Biochemist: The target is a rhodanese-like domain-containing protein from Devosia sp.

Target sequence: MTDLMLPLGEFVAHPDRYVLIDVRDESEFSEQHIAGAIHRPLSMLAAETLRIPDDKLPVAVCGKGGGRSAEAAARLRIAGLHGALWLERGTAGWYQARQGI

Starting nanobody, numbered sequentially: QVQLQESGGGLVQPGGSLRLSCAASGRTSGLYTWGWFRQAPGKGREFVASILPVIGYTDYTDSVKGRFTISRDNAKNTMYLQMNNLKPEDTATYYCARARPLGDWGPVESYLHWGQGTQVTVSS

Structural biologist: All structures and binding outcomes here are predicted by a model, not measured.

Biochemist: The first trial is V54P/Y57S in the binder's CDR2. What happens?

Structural biologist: V54 rests against target E10, and Y57 against target D3 and L4. The score is essentially unchanged, so the starting design stays. Proline keeps the E10 contact, while serine has no stable partner, suggesting the tyrosine's packing is dispensable.

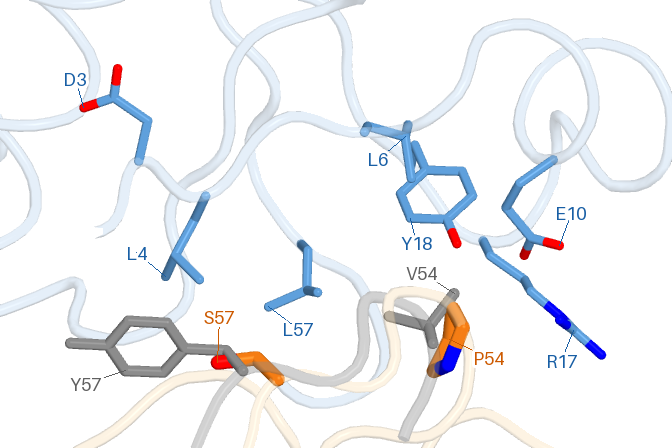
V54P/Y57S near target D3, L4 and E10, with old side chains gray, new ones orange and target residues blue. Only one of the repeated predictions is pictured each time, with dashes for its possible hydrogen bonds; some don't hold up in repeat predictions, and the text doesn't count them.

Biochemist: What about L31R/R100I?

Structural biologist: Binder L31 contacts target R17 and Y18, and R100 forms a salt bridge with target D54. The pair is inferior by the score, with no reliable pose. Placing a positive charge beside R17 or losing the bridge could be responsible.

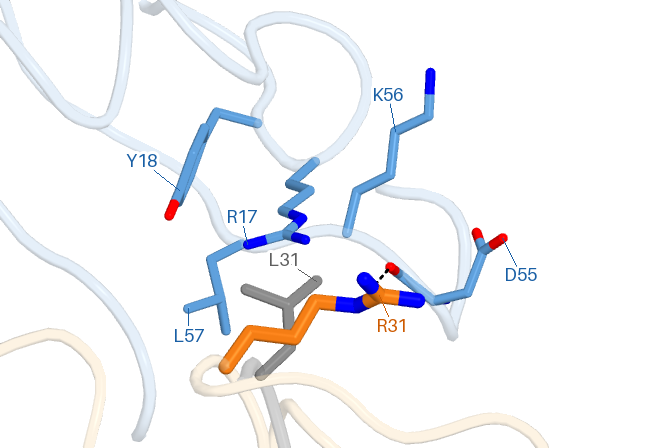
L31R beside target R17 and Y18.

Biochemist: And L102N, in CDR3?

Structural biologist: The leucine sits against target I52, P58 and L81. This swap scores as superior and becomes the current lead. Asparagine keeps L81, hydrogen-bonds to the backbone of target K56 and G83, and pairs its own backbone with that of target H82. Satisfying those polar groups probably matters more than hydrophobic packing.

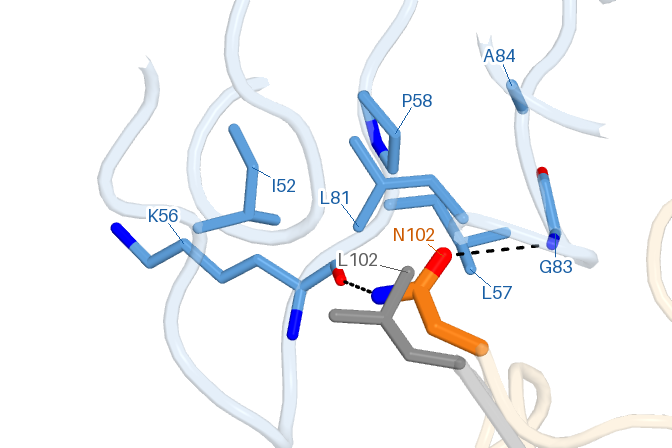
L102N among target K56, L81 and G83.

Biochemist: How does L52D/P101I fare?

Structural biologist: Binder L52 grazes target L85, while P101 lies against target D54 and L57. The result is far inferior, and the binder cannot be placed confidently. A charge near leucine or the loss of proline's rigidity might explain it.

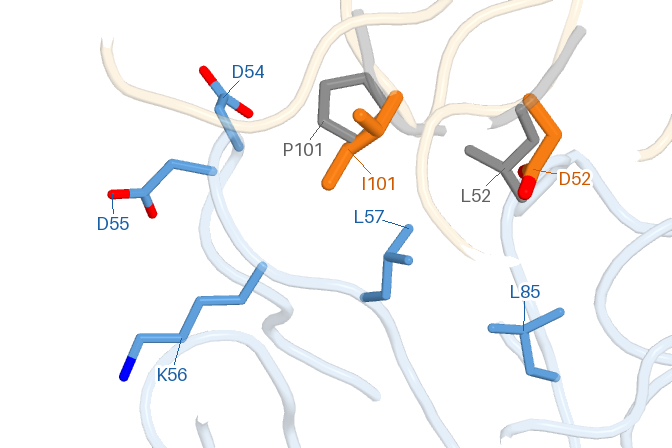
L52D/P101I near target D54, L57 and L85.

Biochemist: What does D104Y/W105T do?

Structural biologist: Binder D104 contacts target H82, and W105 brushes target R77 and H82. By the score, the variant is inferior. Tyrosine meets target L81, and threonine skims target G80 and H82. Binder N102 trades its bonds to target K56 and G83 for one to P53, so the loop may sit less favorably.

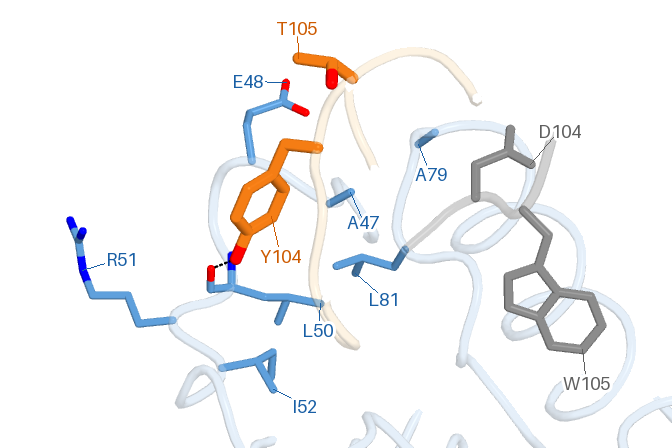
D104Y/W105T near target I52 and L81, with the old binder overlaid on the new pose.

Biochemist: Back in CDR2, what about I55L/Y57H?

Structural biologist: I55 touches target L4, L6 and L85, and Y57 touches target D3 and L4. This pair proves superior and is carried forward. Leucine nestles against target L4, M5 and L85, histidine hydrogen-bonds to the D3 backbone, and binder V54 shifts from target E10 to Y18. Either swap could supply the gain.

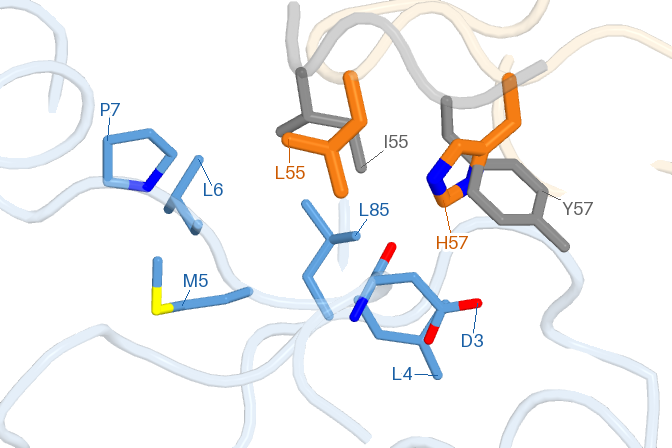
I55L/Y57H beside target D3, L4, M5 and L85.

Biochemist: And the reversal N102L?

Structural biologist: The asparagine bonds to the target backbone at K56, H82 and G83. Replacing it gives a far inferior score. Leucine returns to target I52, P58 and L81 without those bonds, which supports their importance.

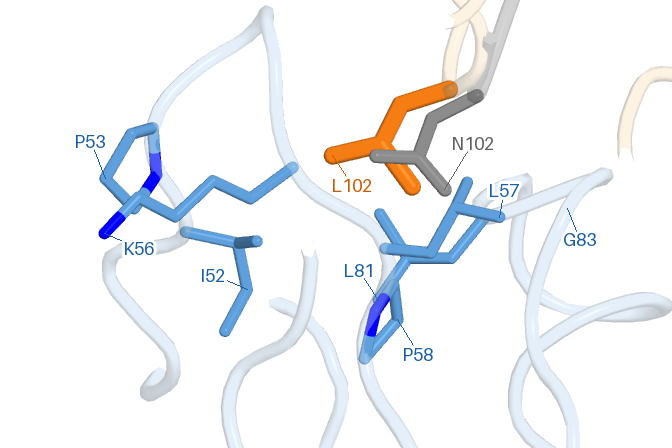
N102L among target I52, P58 and L81.

Biochemist: What comes of G30P, in CDR1?

Structural biologist: The glycine has no lasting target contact. Proline comes out far inferior. It just reaches target R17, while packing against target D54 passes from binder R100 to P101. These small shifts don't readily explain the drop.

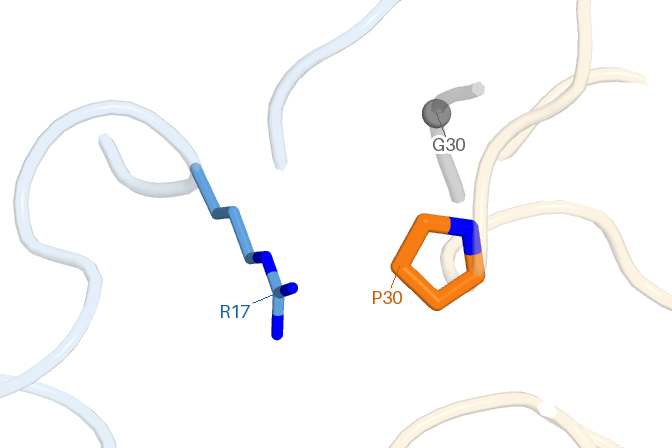
G30P near target R17, with the old binder overlaid on the new pose.

Biochemist: How about G103R, in CDR3?

Structural biologist: This glycine only brushes target H82. The swap is superior by the score and joins the current lead. Arginine touches H82 just as lightly, so the contacts leave the gain unexplained.

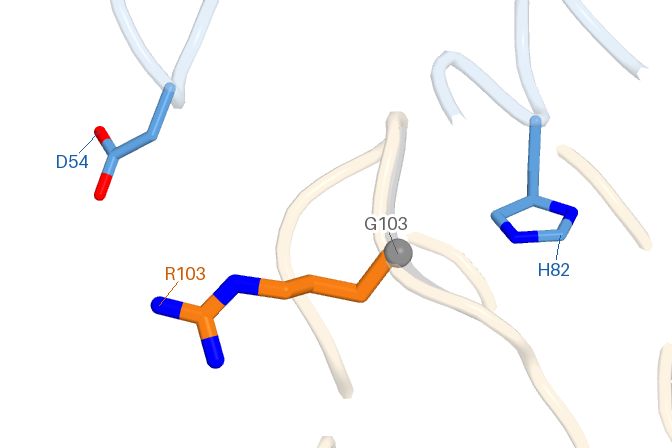
G103R near target D54 and H82.

Biochemist: What happens with L31Y/P101G?

Structural biologist: Binder L31 leans on target R17 and L57, and P101 on target D55 and L57. The variant is far inferior and has no dependable pose. Tyrosine's bulk or glycine's flexibility could be at fault.

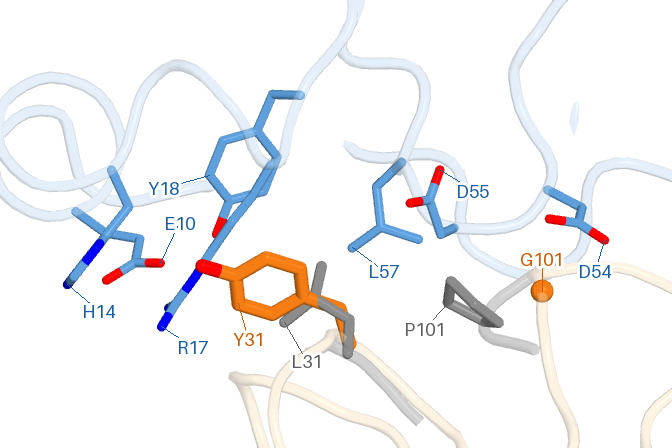
L31Y/P101G overlaid on the earlier pose, near target R17, D55 and L57.

Biochemist: And H57Y/N102A?

Structural biologist: Both old residues bond to the target backbone, H57 at D3 and N102 at K56, H82 and G83. The score rates this far inferior. No trustworthy pose emerges, plausibly because side-chain hydrogen bonds are lost, though the two effects can't be separated.

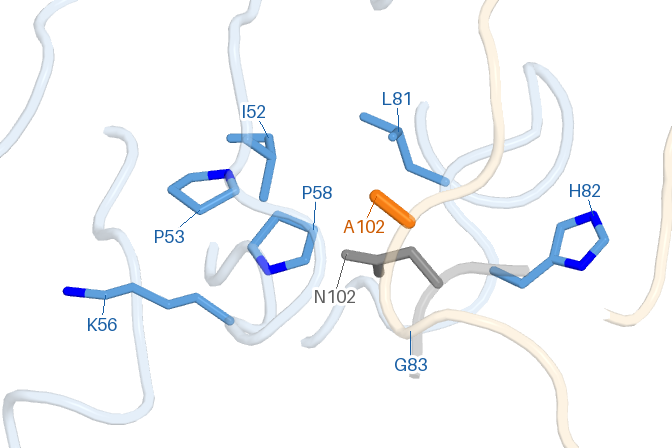
N102A among target K56, H82 and G83.

Biochemist: What about G30P/L31M?

Structural biologist: Binder G30 has no stable partner, and L31 contacts target R17 and L57. Together the swaps are superior, and both are kept. Proline grazes R17, and methionine retains leucine's partners. Since G30P alone hurt an earlier lead, flexible methionine may accommodate the stiffer loop, but L31M is not tested alone.

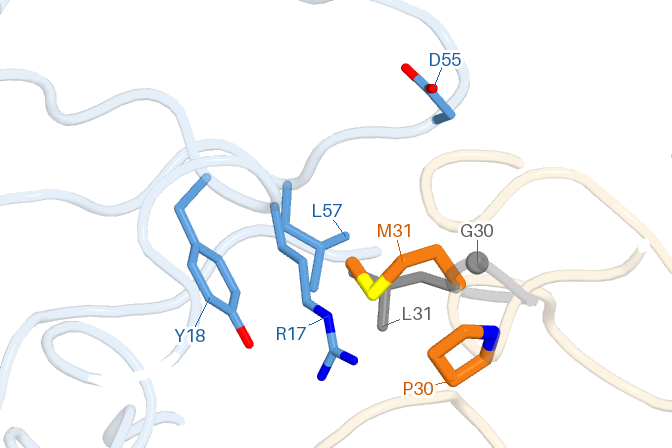
G30P/L31M beside target R17 and L57.

Biochemist: How does P101G/D104N do?

Structural biologist: Binder P101 meets target D55 and L57, and D104 meets target H82. It is far inferior to the current lead. Asparagine keeps H82, while glycine forms a backbone bond with target G83 and binder N102 loses its own bond there, suggesting a rearranged loop.

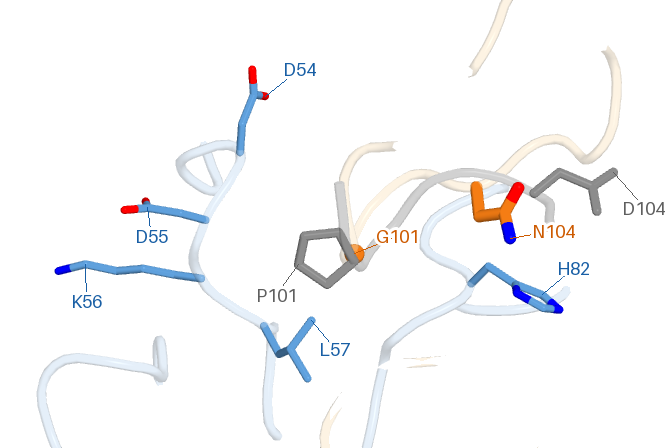
P101G/D104N near target D55, L57 and H82.

Biochemist: And P101G by itself?

Structural biologist: That removes the ring lying against target D55 and L57, and the score is again far inferior. Glycine bonds to the target G83 backbone, but binder N102 loses its hold on target L81, H82 and G83. Proline probably keeps its neighbor in position.

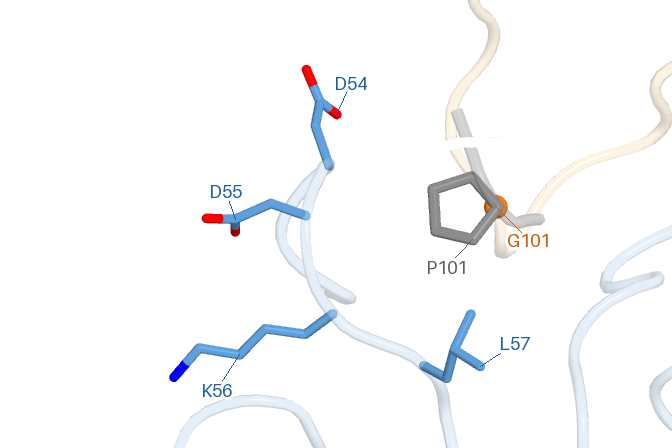
P101G beside target D55 and L57.

Biochemist: What does M31V/P101G give?

Structural biologist: Both old residues touch target L57, with M31 also on target R17 and P101 on target D55. The design scores as far inferior. Valine reaches all three, but glycine merely skims target D54, and binder N102 loses target L81 and G83. The missing proline could be enough to explain this.

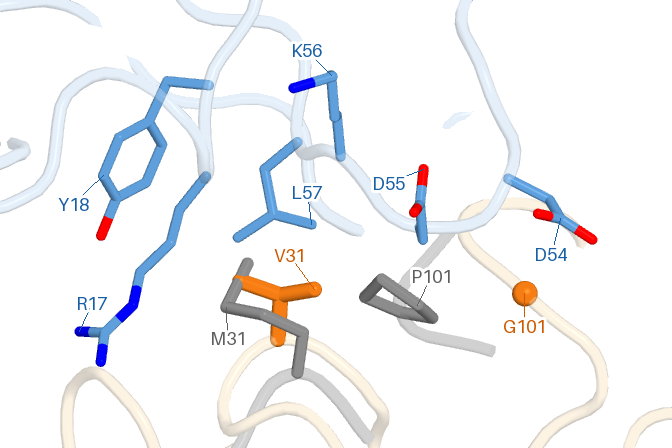
M31V/P101G near target R17, D54, D55 and L57.

Biochemist: And M31V alone?

Structural biologist: Methionine lies across target R17 and L57. Valine is far inferior by the score. It keeps both partners, so the contacts offer no clear cause, though a short, beta-branched side chain may fit less well.

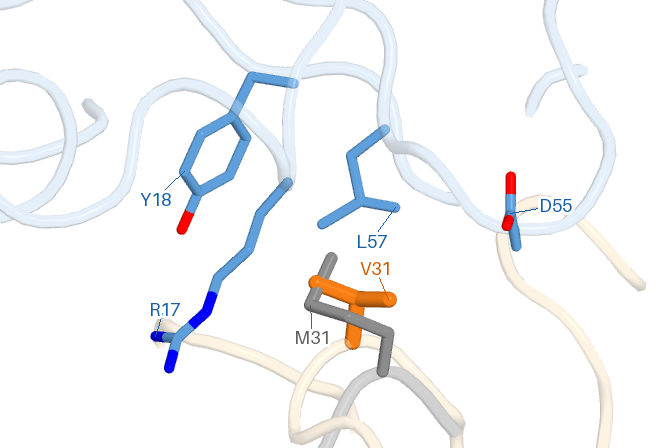
M31V beside target R17 and L57.

Biochemist: What about R100T/D104Y?

Structural biologist: Binder R100 makes the salt bridge to target D54, and D104 rests on target H82. The outcome is far inferior. Both replacements keep those partners, but the bridge disappears, and binder N102 loses target K56 and L81. Lost charge pairing or tyrosine's bulk may unsettle CDR3.

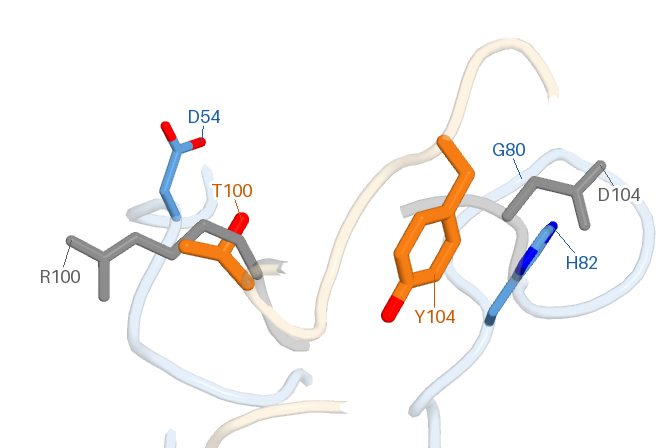
R100T/D104Y near target D54 and H82, with the old binder overlaid on the new pose.

Biochemist: Which design is best overall?

Structural biologist: The one carrying G30P/L31M/I55L/Y57H/L102N/G103R. It is far superior to the start by the score, with a confidently predicted interface.

Its sequence: QVQLQESGGGLVQPGGSLRLSCAASGRTSPMYTWGWFRQAPGKGREFVASILPVLGHTDYTDSVKGRFTISRDNAKNTMYLQMNNLKPEDTATYYCARARPNRDWGPVESYLHWGQGTQVTVSS

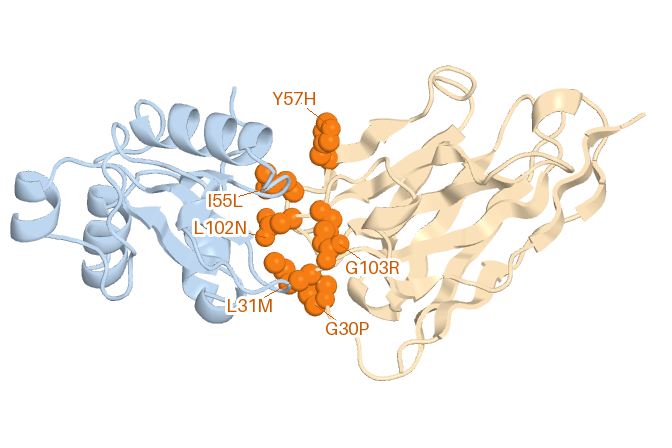
The final complex, with the target pale blue, the binder pale orange and side chains that differ from the start as orange spheres.

Biochemist: So what does this target want from a binder?

Structural biologist: The predictions favor asparagine at binder position 102, bonding to the target backbone at K56, H82 and G83, beside proline at 101 against target D55 and L57. They also favor methionine at 31, on target R17 and L57, when paired with proline at 30. Arginine at 103 helps for unclear reasons.

Evidence from paired swaps supports arginine at 100 for target D54, leucine at 55 for the hydrophobic patch of target L4, M5 and L85, histidine at 57, and keeping binder D104 and W105 against target H82.

The predictions argue against leucine at 102, glycine at 101, valine at 31, and proline at 30 while 31 remains leucine.